Student: I want to learn what makes a small protein bind well to a DUF3168 domain-containing protein from Microbacteriaceae. The target's sequence is: MSDRITAAHELVADITNALEAAGLEDARATLNALEVPSGARHGVVVVSPPTLDFSSSWGDPTASWELHIIAGPPDNYLAAWERIDTIIDALVAGHINLKSAEPGQFQPTQGPALPAYTLTTHPLD
The starting binder, a 63-residue minibinder, is: SSFEDFILGGALLFQFRAGNQPIIVVVDPDDYDEDAEERLRRLLGEENFERFLERYRRFRRRR

The two are predicted to dock like this:
């Protein structure tokens, strides 16, 4: 149980390191979607709780993580998409074990929806 | 569209799918007002909005 919480913090740290290595010190990673700043101009990676797969049965379940990359401005999709794409490239270069990415949206409590991508990781023990 | 939700900190986080695209919604009760509610109703549509309200009211009672 605490191992999953520890793994979540480690993933946030790994993502943070990948962003810094790519020179994206204004982008950030977090477990808390409320930390997405208004407009999200520089980009935020939100780590969601993992999907666990118990079907292998010989060890611990495998975890597949969802990451939400959110960027603004809300009224210039191409600029926001370019920022998200840059963040994805940074995660790849930083060896985050990505499986898939799909376009989507992030709706904060106040303000307009922001461009987003939802990524998944390959299952890990 | 599917409806999944999490409670993180003091806010409700949920995922809704419109067509093939995920929409991630965060609701902070401290910021939730009539304008935010109207935006969610339009975003989710009536059926999904009613499901959201049921979950949200339950969430509010536990805080």
């Amino acid at each position: 149980m605490s191992d999953r919480i520890t793994a979540a913090h480690e993933l946030v740290a790994d993502i943070t390191n990948a962003l810094e290595a790519a020179g994206l010190e204004d982008a950030r990673a977090t477990l808390n979607a409320l930390e997405v700043p208004s407009g999200a101009r520089h980009g935020v990676v939100v780590v969601s709780p993992p999907t666990l797969d118990f079907s292998s049965s010989w060890g611990d379940p495998t975890a597949s993580w969802e990451l939400h990359i959110i960027a603004g401005p809300p009224d210039n999709y191409l600029a926001a998409w370019e920022r998200i794409d840059t963040i994805i490239d940074a995660l790849v270069a930083g060896h985050i074990n990505l499986k898939s990415a799909e376009p989507g949206q992030f709706q904060p409590t106040q303000g307009p929806a922001l461009p987003a991508y939802t990524l998944t990781t390959h299952p890990l023990d | 569209s599917s409806f999944e939700d999490f409670i993180l900190g003091g806010a409700l986080l949920f995922q809704f799918r419109a067509g093939n695209q995920p929409i991630i919604v965060v609701v902070d009760p401290d910021d939730y007002d009539e304008d935010a509610e109207e935006r969610l109703r339009r975003l989710l549509g009536e059926e999904n909005f009613e499901r959201f309200l049921e979950r949200y009211r339950r969430f509010r009672r536990r805080r």
How does it sit?

Tutor: Its third strand, residues 22 to 26, pairs with the target's strand 102 to 107 through backbone hydrogen bonds. The binder's I24 packs on the target's H68 and F106, and its V26 reaches A33, L34, F106 and P108. At one end, the binder's R17 forms a salt bridge with the target's E102. At the other, its D28, D33 and R39 hydrogen-bond around the target's T109 and Q110. Keep in mind that no one has measured any of this: the structures and the effects of mutations are all computed.

Student: Take the first mutant, I24F+D33Y. How would you classify its effect on binding: increased, decreased or unchanged?

Tutor: Decreased, and by a lot, in the predictions. I24 sits mid-strand against the target's H68 and F106, while D33 hydrogen-bonds to Q110 from a loop. With both changed, the model can't place the binder reliably, so there are no new contacts to read. Phenylalanine's extra bulk may be hard to fit at 24, but D33Y could equally be at fault. The parent sequence stays as it is.

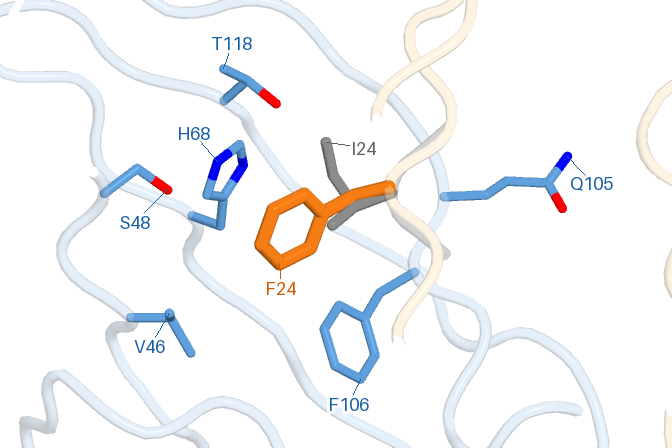
Close-up of I24F, with the old side chain gray, the new one orange and the target's residues, including H68 and F106, blue. Here and below, any dashes link polar atoms that lie close in one sampled model; a bond that most other predictions lack is treated as absent in the text.

Student: Next is P22N+I23Q, at the start of that strand. Does it compromise binding relative to the parent sequence?

Tutor: No, it's predicted to match it. P22 packs on the target's E102 and G104. N22 gives that up, but hydrogen-bonds to T118 and adds a backbone link to P103. Q23 hardly meets Q105, which I23 packs on. The binder also shifts, gaining a hydrogen bond from its Q15 to the target's E66 and losing V26's backbone bonds to T109. Gains and losses may roughly cancel. The parent sequence is kept.

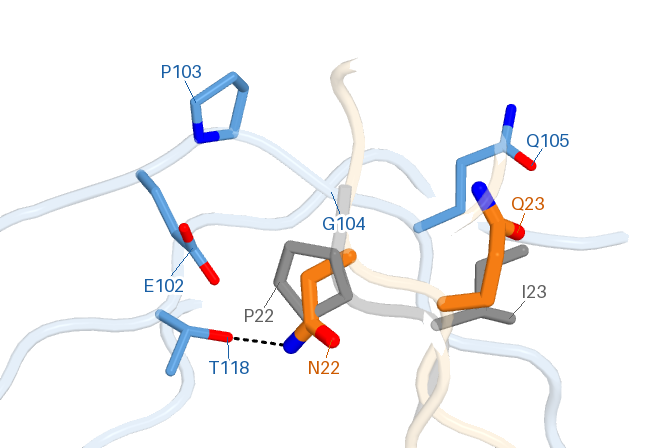
Close-up of P22N+I23Q beside the target's E102, G104, Q105 and T118.

Student: Then P22R+D31L, with position 22 changed another way. In which direction does it push binding?

Tutor: Upward, by prediction, so this mutant becomes the parent sequence. R22 forms salt bridges with the target's E66 and E102 and packs on T118, where P22 had only packing and one backbone bond. A positive side chain between two acids is a likely reason. L31 swaps D31's backbone bond to Q110 for packing on T109 and Q110, so it may share the credit. Some contacts go too: the binder's F6 leaves P49 and its V26 leaves L34.

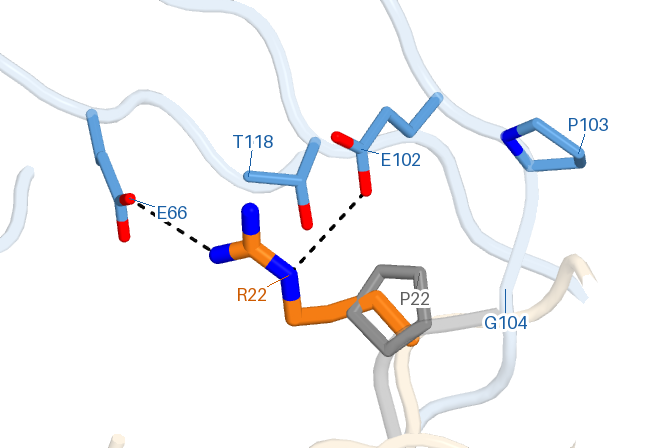
Close-up of P22R beside the target's E66, E102 and T118.

Student: Now E4R+L12F+V26A. Is it expected to be affinity-enhancing or affinity-reducing?

Tutor: Expected to be enhancing, and it's carried forward. E4, in a loop near the first strand, has no steady contact. R4 forms a salt bridge with the target's E66 and hydrogen-bonds to P49's backbone, and opposite charges plausibly help there. A26 gives up V26's packing on A33 but keeps F106 and every backbone bond. Position 12 touches nothing steadily before or after. The binder's F6 also regains P49 and adds S48. The three mutations come together, so their shares can't be separated.

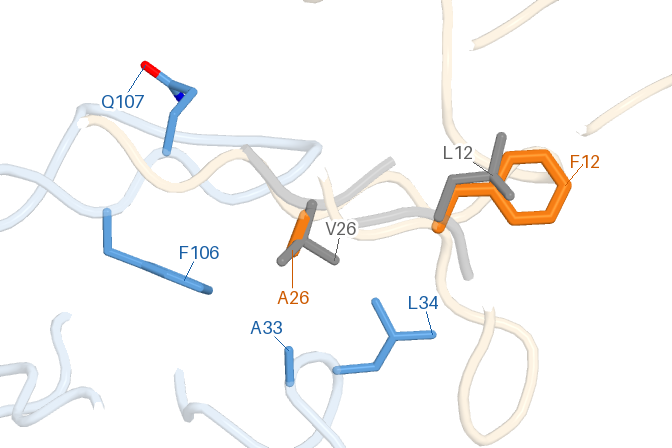
Close-up of V26A and L12F near the target's A33, L34, F106 and Q107.

Student: Consider A36S+L40I, both on the first helix. Does it raise, lower or preserve binding to the target?

Tutor: It raises it, according to the predictions, and the mutant becomes the parent sequence. A36 only grazes the target's T109, whereas S36 hydrogen-bonds to T109's backbone. The small polar group that serine adds is the probable gain. I40 loses most of L40's packing on Q107, so nothing in the contacts speaks for that half.

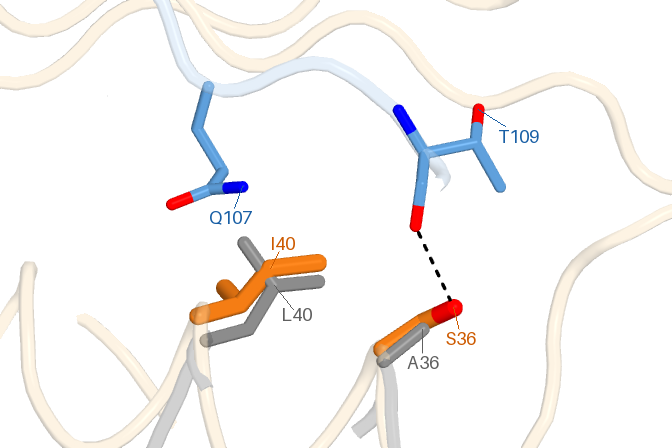
Close-up of A36S and L40I beside the target's T109 and Q107.

Student: F3L+I24V returns to position 24. Would you classify its effect as increased, decreased or unchanged?

Tutor: Increased, as modelled, and it's carried forward. The contacts don't say why. V24 packs on the target's H68 and F106 and keeps the backbone bonds to Q105 and Q107, exactly as I24 does. Position 3, in a loop, has no steady contact either way. The only listed gain is elsewhere, where the binder's R39 now packs on G111.

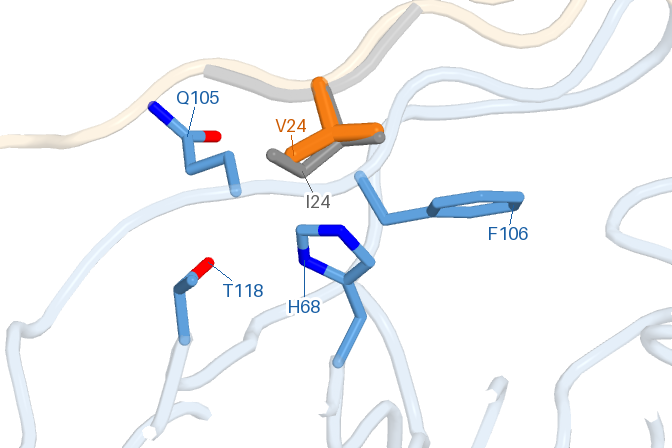
Close-up of I24V beside the target's H68, Q105 and F106.

Student: What about F6Y+A18I+L43V? Does it compromise binding relative to the parent sequence?

Tutor: No, it's a predicted improvement, and it becomes the parent sequence. On the first strand, F6 packs on the target's S48 and P49. Y6 keeps both contacts and adds a hydrogen bond to S48, so the extra hydroxyl probably helps. On the helix, V43 still packs on Q107 but drops L43's contact with A113. Position 18 has no steady contact before or after. Tyrosine has the clearest contact gain, though no mutant tests it alone.

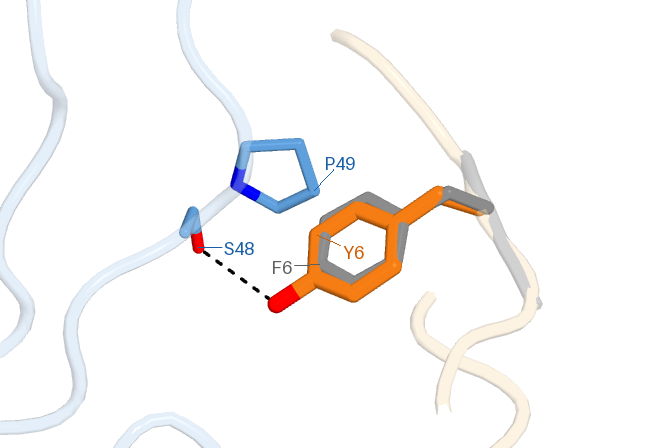
Close-up of F6Y beside the target's S48 and P49.

Student: Now R4E+Y32W+R39L. In which direction does that push binding?

Tutor: Sharply downward, in the predictions, so the parent sequence stands. R4 now hydrogen-bonds to the backbone of the target's P50, and E4 has no steady contact at all. A negative charge near the target's E66 is a reasonable suspect. L39 still packs on G111, and W32 grazes T109 just as Y32 does. The binder's Y6 and V24 also lose packing on S48 and H68, while its L31 gains contacts with T109 and Q110.

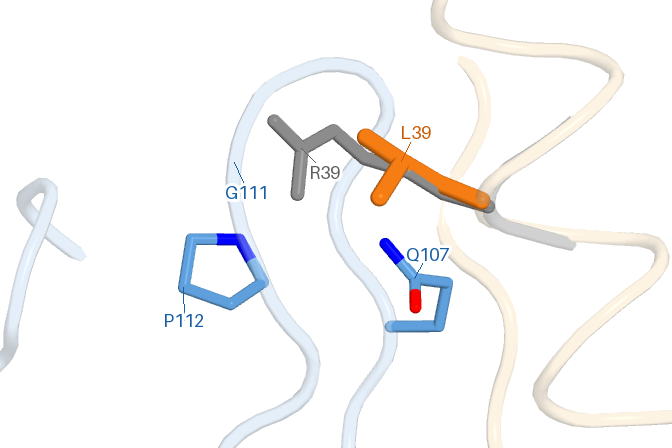
Close-up of R39L beside the target's Q107, G111 and P112.

Student: Then A11Y+V24H. Is it expected to be affinity-enhancing or affinity-reducing?

Tutor: Expected to be strongly reducing, so the parent sequence doesn't change. Y11, on the second strand, actually gains: A11 packs only on the target's L34, while Y11 adds N32, A33 and a hydrogen bond to A33's backbone. H24 trades V24's packing on F106 for packing on T118. A more polar ring may suit that greasy spot poorly. The binder's Q15 also loses its hydrogen bond to E66.

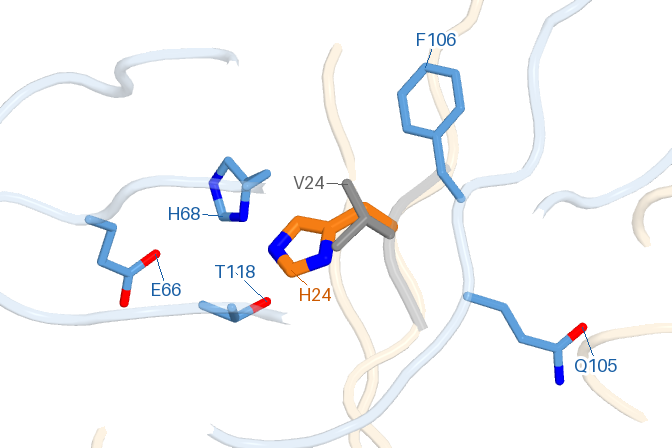
Close-up of V24H beside the target's H68, F106 and T118.

Student: A11Y+A26H keeps the tyrosine but changes a different strand residue. Does it raise, lower or preserve binding?

Tutor: It lowers it, again by a large predicted margin, and the parent sequence remains. Oddly, the contacts grow. Y11 packs on the target's A33 and L34 and bonds to A33's backbone. H26 adds packing on A33 and L34 and a side-chain hydrogen bond to T109, with A26's backbone bonds intact. So the contacts don't explain the drop. More touching isn't always better.

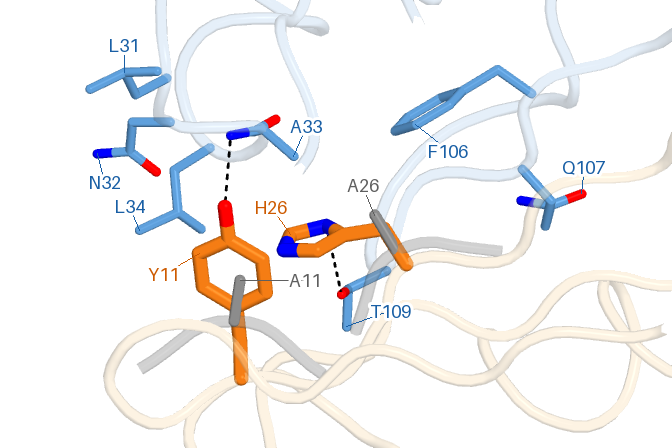
Close-up of A26H and A11Y near the target's A33, L34, F106 and T109.

Student: Consider V27S+D28N+V43E. Increased, decreased or unchanged?

Tutor: Decreased, heavily, in the predictions. The parent sequence is kept. D28, in the loop after the third strand, packs on the target's L34 and makes a backbone bond to T109. V43 packs on Q107, and V27 hardly touches anything. With all three changed, the binder can't be placed with confidence. Glutamate puts a charge where a nonpolar side chain packs, which may hurt, but nothing here isolates it.

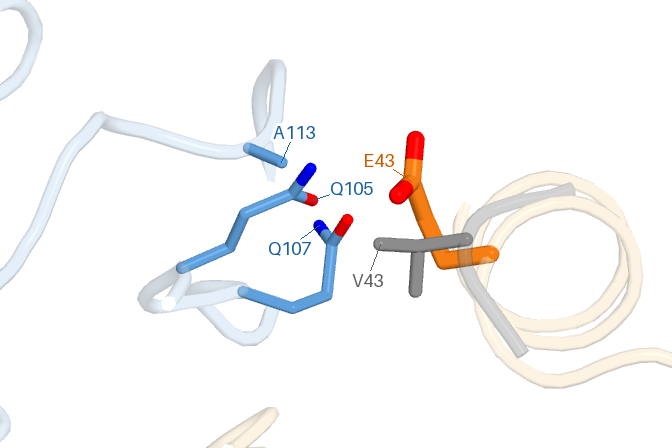
Close-up of V43E near the target's Q105, Q107 and A113.

Student: How about R22K+D28H+Y32S, where lysine keeps the positive charge? Does the mutant compromise binding relative to the parent sequence?

Tutor: Yes, it's predicted to compromise it badly, and the parent sequence stays. R22 holds the target's E66 and E102, D28 packs on L34, and Y32 only brushes T109. Once more the model finds no dependable placement, so the contacts can't show which change matters. Position 28 is altered in both this mutant and the last, which is suggestive but no more.

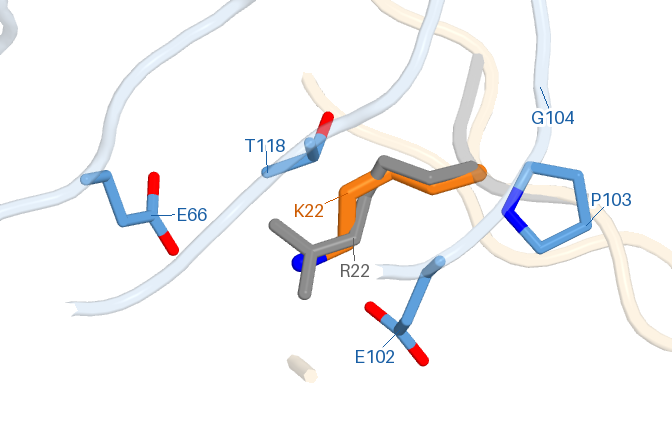
Close-up of R22K, tested with D28H and Y32S, near the target's E66, E102 and T118.

Student: R4K+R22K+S36D tries that lysine in other company. In which direction does binding go?

Tutor: Far downward, by prediction, so the parent sequence holds. This time K22 is placed, and it keeps every listed contact of R22, including both salt bridges. K4 swaps the bond to P50's backbone for bonds to P49's backbone and T51. The clearest loss is at 36: D36 packs on the target's T109 but lacks S36's hydrogen bond to its backbone. That may contribute, though the lysines aren't cleared.

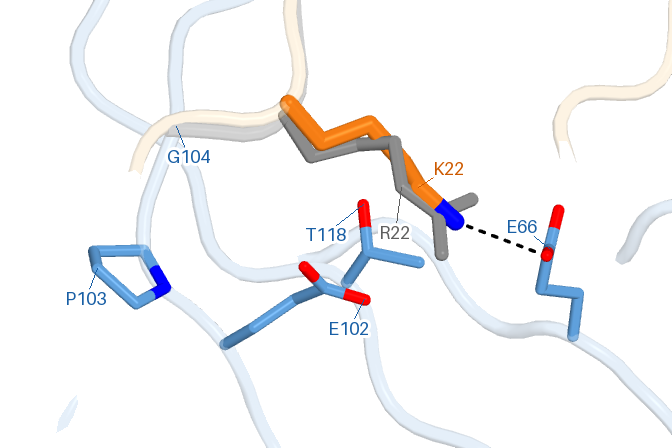
Close-up of R22K, tested with R4K and S36D, near the target's E66, E102 and T118.

Student: And V25N+R39H? Is that expected to be enhancing or reducing?

Tutor: Expected to be strongly reducing, so the parent sequence is unchanged. N25 packs on the target's Q107, which V25 hardly touches, so that side gains a contact. H39 loses R39's packing on G111 and only grazes Q107. The binder's S36 stops packing on T109, while its L31 starts to. These shifts are too small to account for so large a drop.

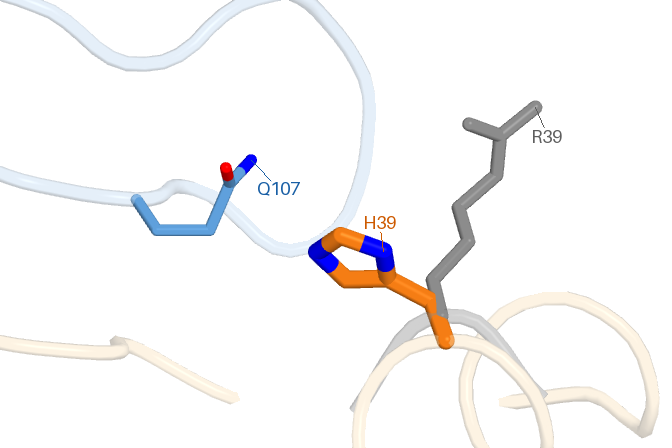
Close-up of R39H near the target's Q107, with the old binder laid onto the new pose.

Student: Consider Y6H+A11M+V27M. Does it raise, lower or preserve binding?

Tutor: It lowers it, and the predicted fall is large. The parent sequence stays. H6 keeps the hydrogen bond to the target's S48 and the packing on P49 but no longer packs on S48. M11 gains A33 beside L34, and M27 touches little, like V27. The binder's V24 loses H68 and its D28 loses L34. Larger side chains at 11 and 27 may disturb the fit, but the three changes can't be told apart.

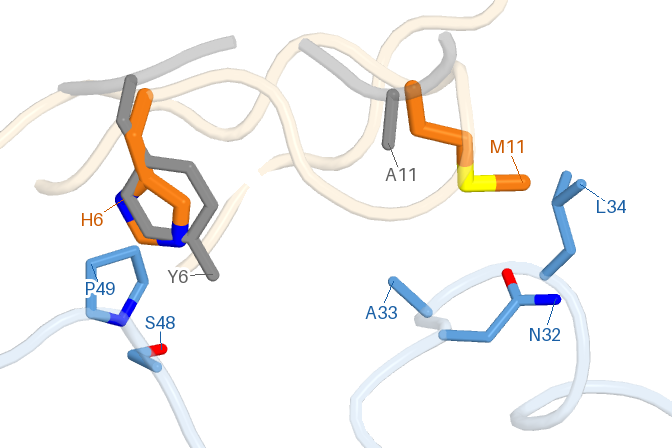
Close-up of Y6H and A11M near the target's A33, L34, S48 and P49.

Student: R22S+V25L+R39E removes two arginines. How do you classify its effect?

Tutor: Decreased, by a wide margin in the predictions, so the parent sequence remains. S22 keeps the backbone bonds and hydrogen-bonds to the target's T118, but both salt bridges are gone. Serine has no charge to offer E66 and E102, a likely part of the loss. The binder's R4 picks up a salt bridge with E66. L25 gains packing on Q107, while E39 gives up R39's packing on G111.

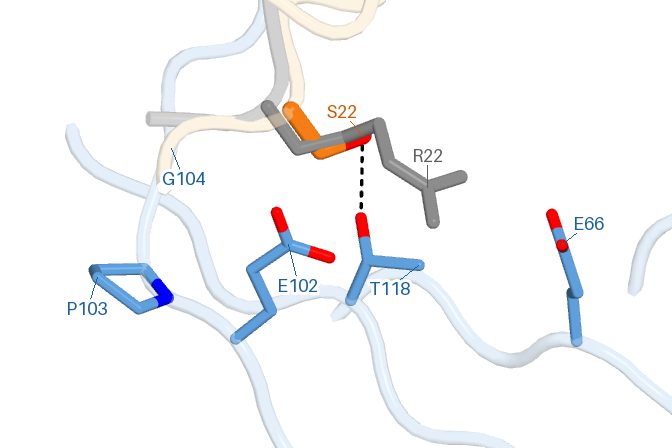
Close-up of R22S near the target's E66, E102 and T118.

Student: V24T+L31Q looks mild. Does it compromise binding?

Tutor: Yes, it's predicted to, plainly though not drastically. The parent sequence is kept. T24 has the same listed contacts as V24, including the target's H68 and F106. Q31 replaces L31's packing on Q110 with a backbone bond to it. Each mutation makes a nonpolar side chain polar, which may cost something in spots that favor packing.

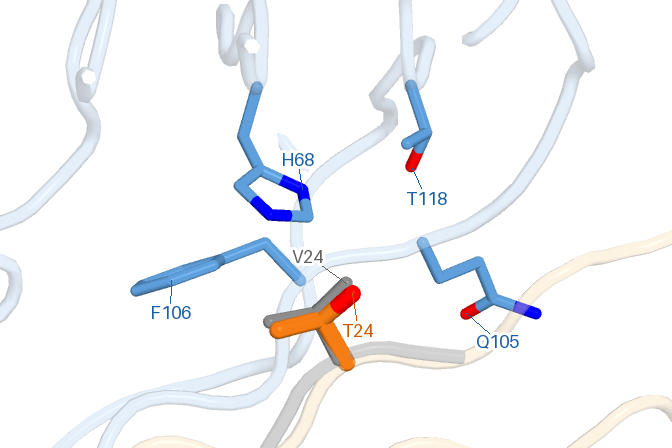
Close-up of V24T, tested with L31Q, near the target's H68, Q105 and F106.

Student: Finally for this position, Q15L+V24T. In which direction does it push binding?

Tutor: Strongly downward, as computed, and the parent sequence stands. Q15, on the second strand, hydrogen-bonds to the target's E66. L15 can't, and only grazes E66 and H68. T24 gains a hydrogen bond to H68 but stops packing on it. The binder's R4 gains a salt bridge with E66, which evidently doesn't make up the difference.

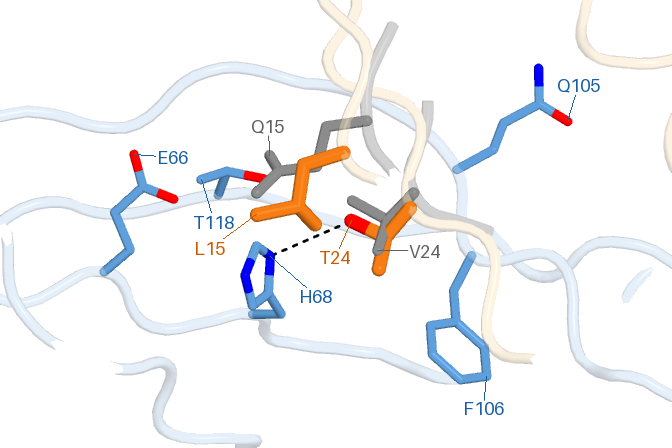
Close-up of V24T and Q15L near the target's E66, H68 and F106.

Student: So which sequence is best overall?

Tutor: The F6Y+A18I+L43V mutant, which carries all the earlier gains and is predicted to bind far better than the start: SSLRDYILGGAFLFQFRIGNQRIVVAVDPDLYDEDSEERIRRVLGEENFERFLERYRRFRRRR

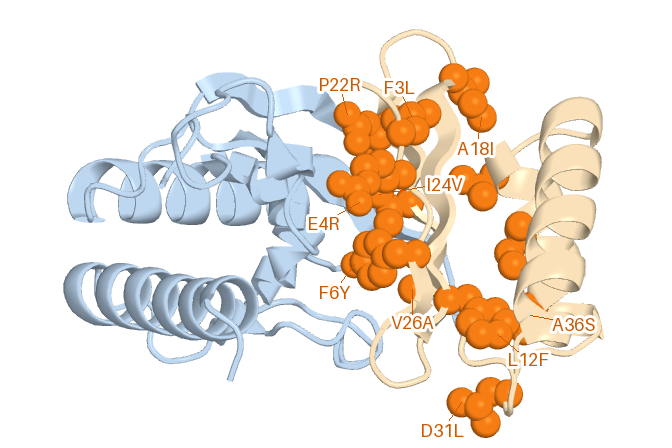
The whole final complex, with the target pale blue, the binder pale orange and the side chains that differ from the start as orange spheres.

Student: What does this target want from a binder, then?

Tutor: The predictions favor a strand that pairs with the target's 103 to 109 stretch, with side chains matched to each neighbor. At 22, they favor arginine facing E66 and E102. Serine loses those salt bridges, and lysine can keep them yet appears only in failing combinations. At 24, a modest nonpolar side chain does best: valine follows isoleucine well, while every mutant with phenylalanine, histidine or threonine there falls.

Near the target's S48 to P50, tyrosine at 6 and arginine at 4 look favorable, and glutamate at 4 looks risky. Glutamine at 15 suits E66. Around T109, serine at 36 and the original aspartate at 28 are the safer choices, with leucine at 31. Small alanines at 11 and 26 are worth keeping, since bulkier replacements add contacts but come with large predicted losses. Arginine at 39 and valine at 43 also belong to the best design, and a negative charge at either coincides with a steep drop.

Most of these mutations were tried together, so treat the single-position lessons as leads. R17's salt bridge with E102 was never tested by mutation, but it's there from the start and worth preserving. Above all, avoid losing charge pairing with the target's acids, and don't count extra contacts as proof of a better binder.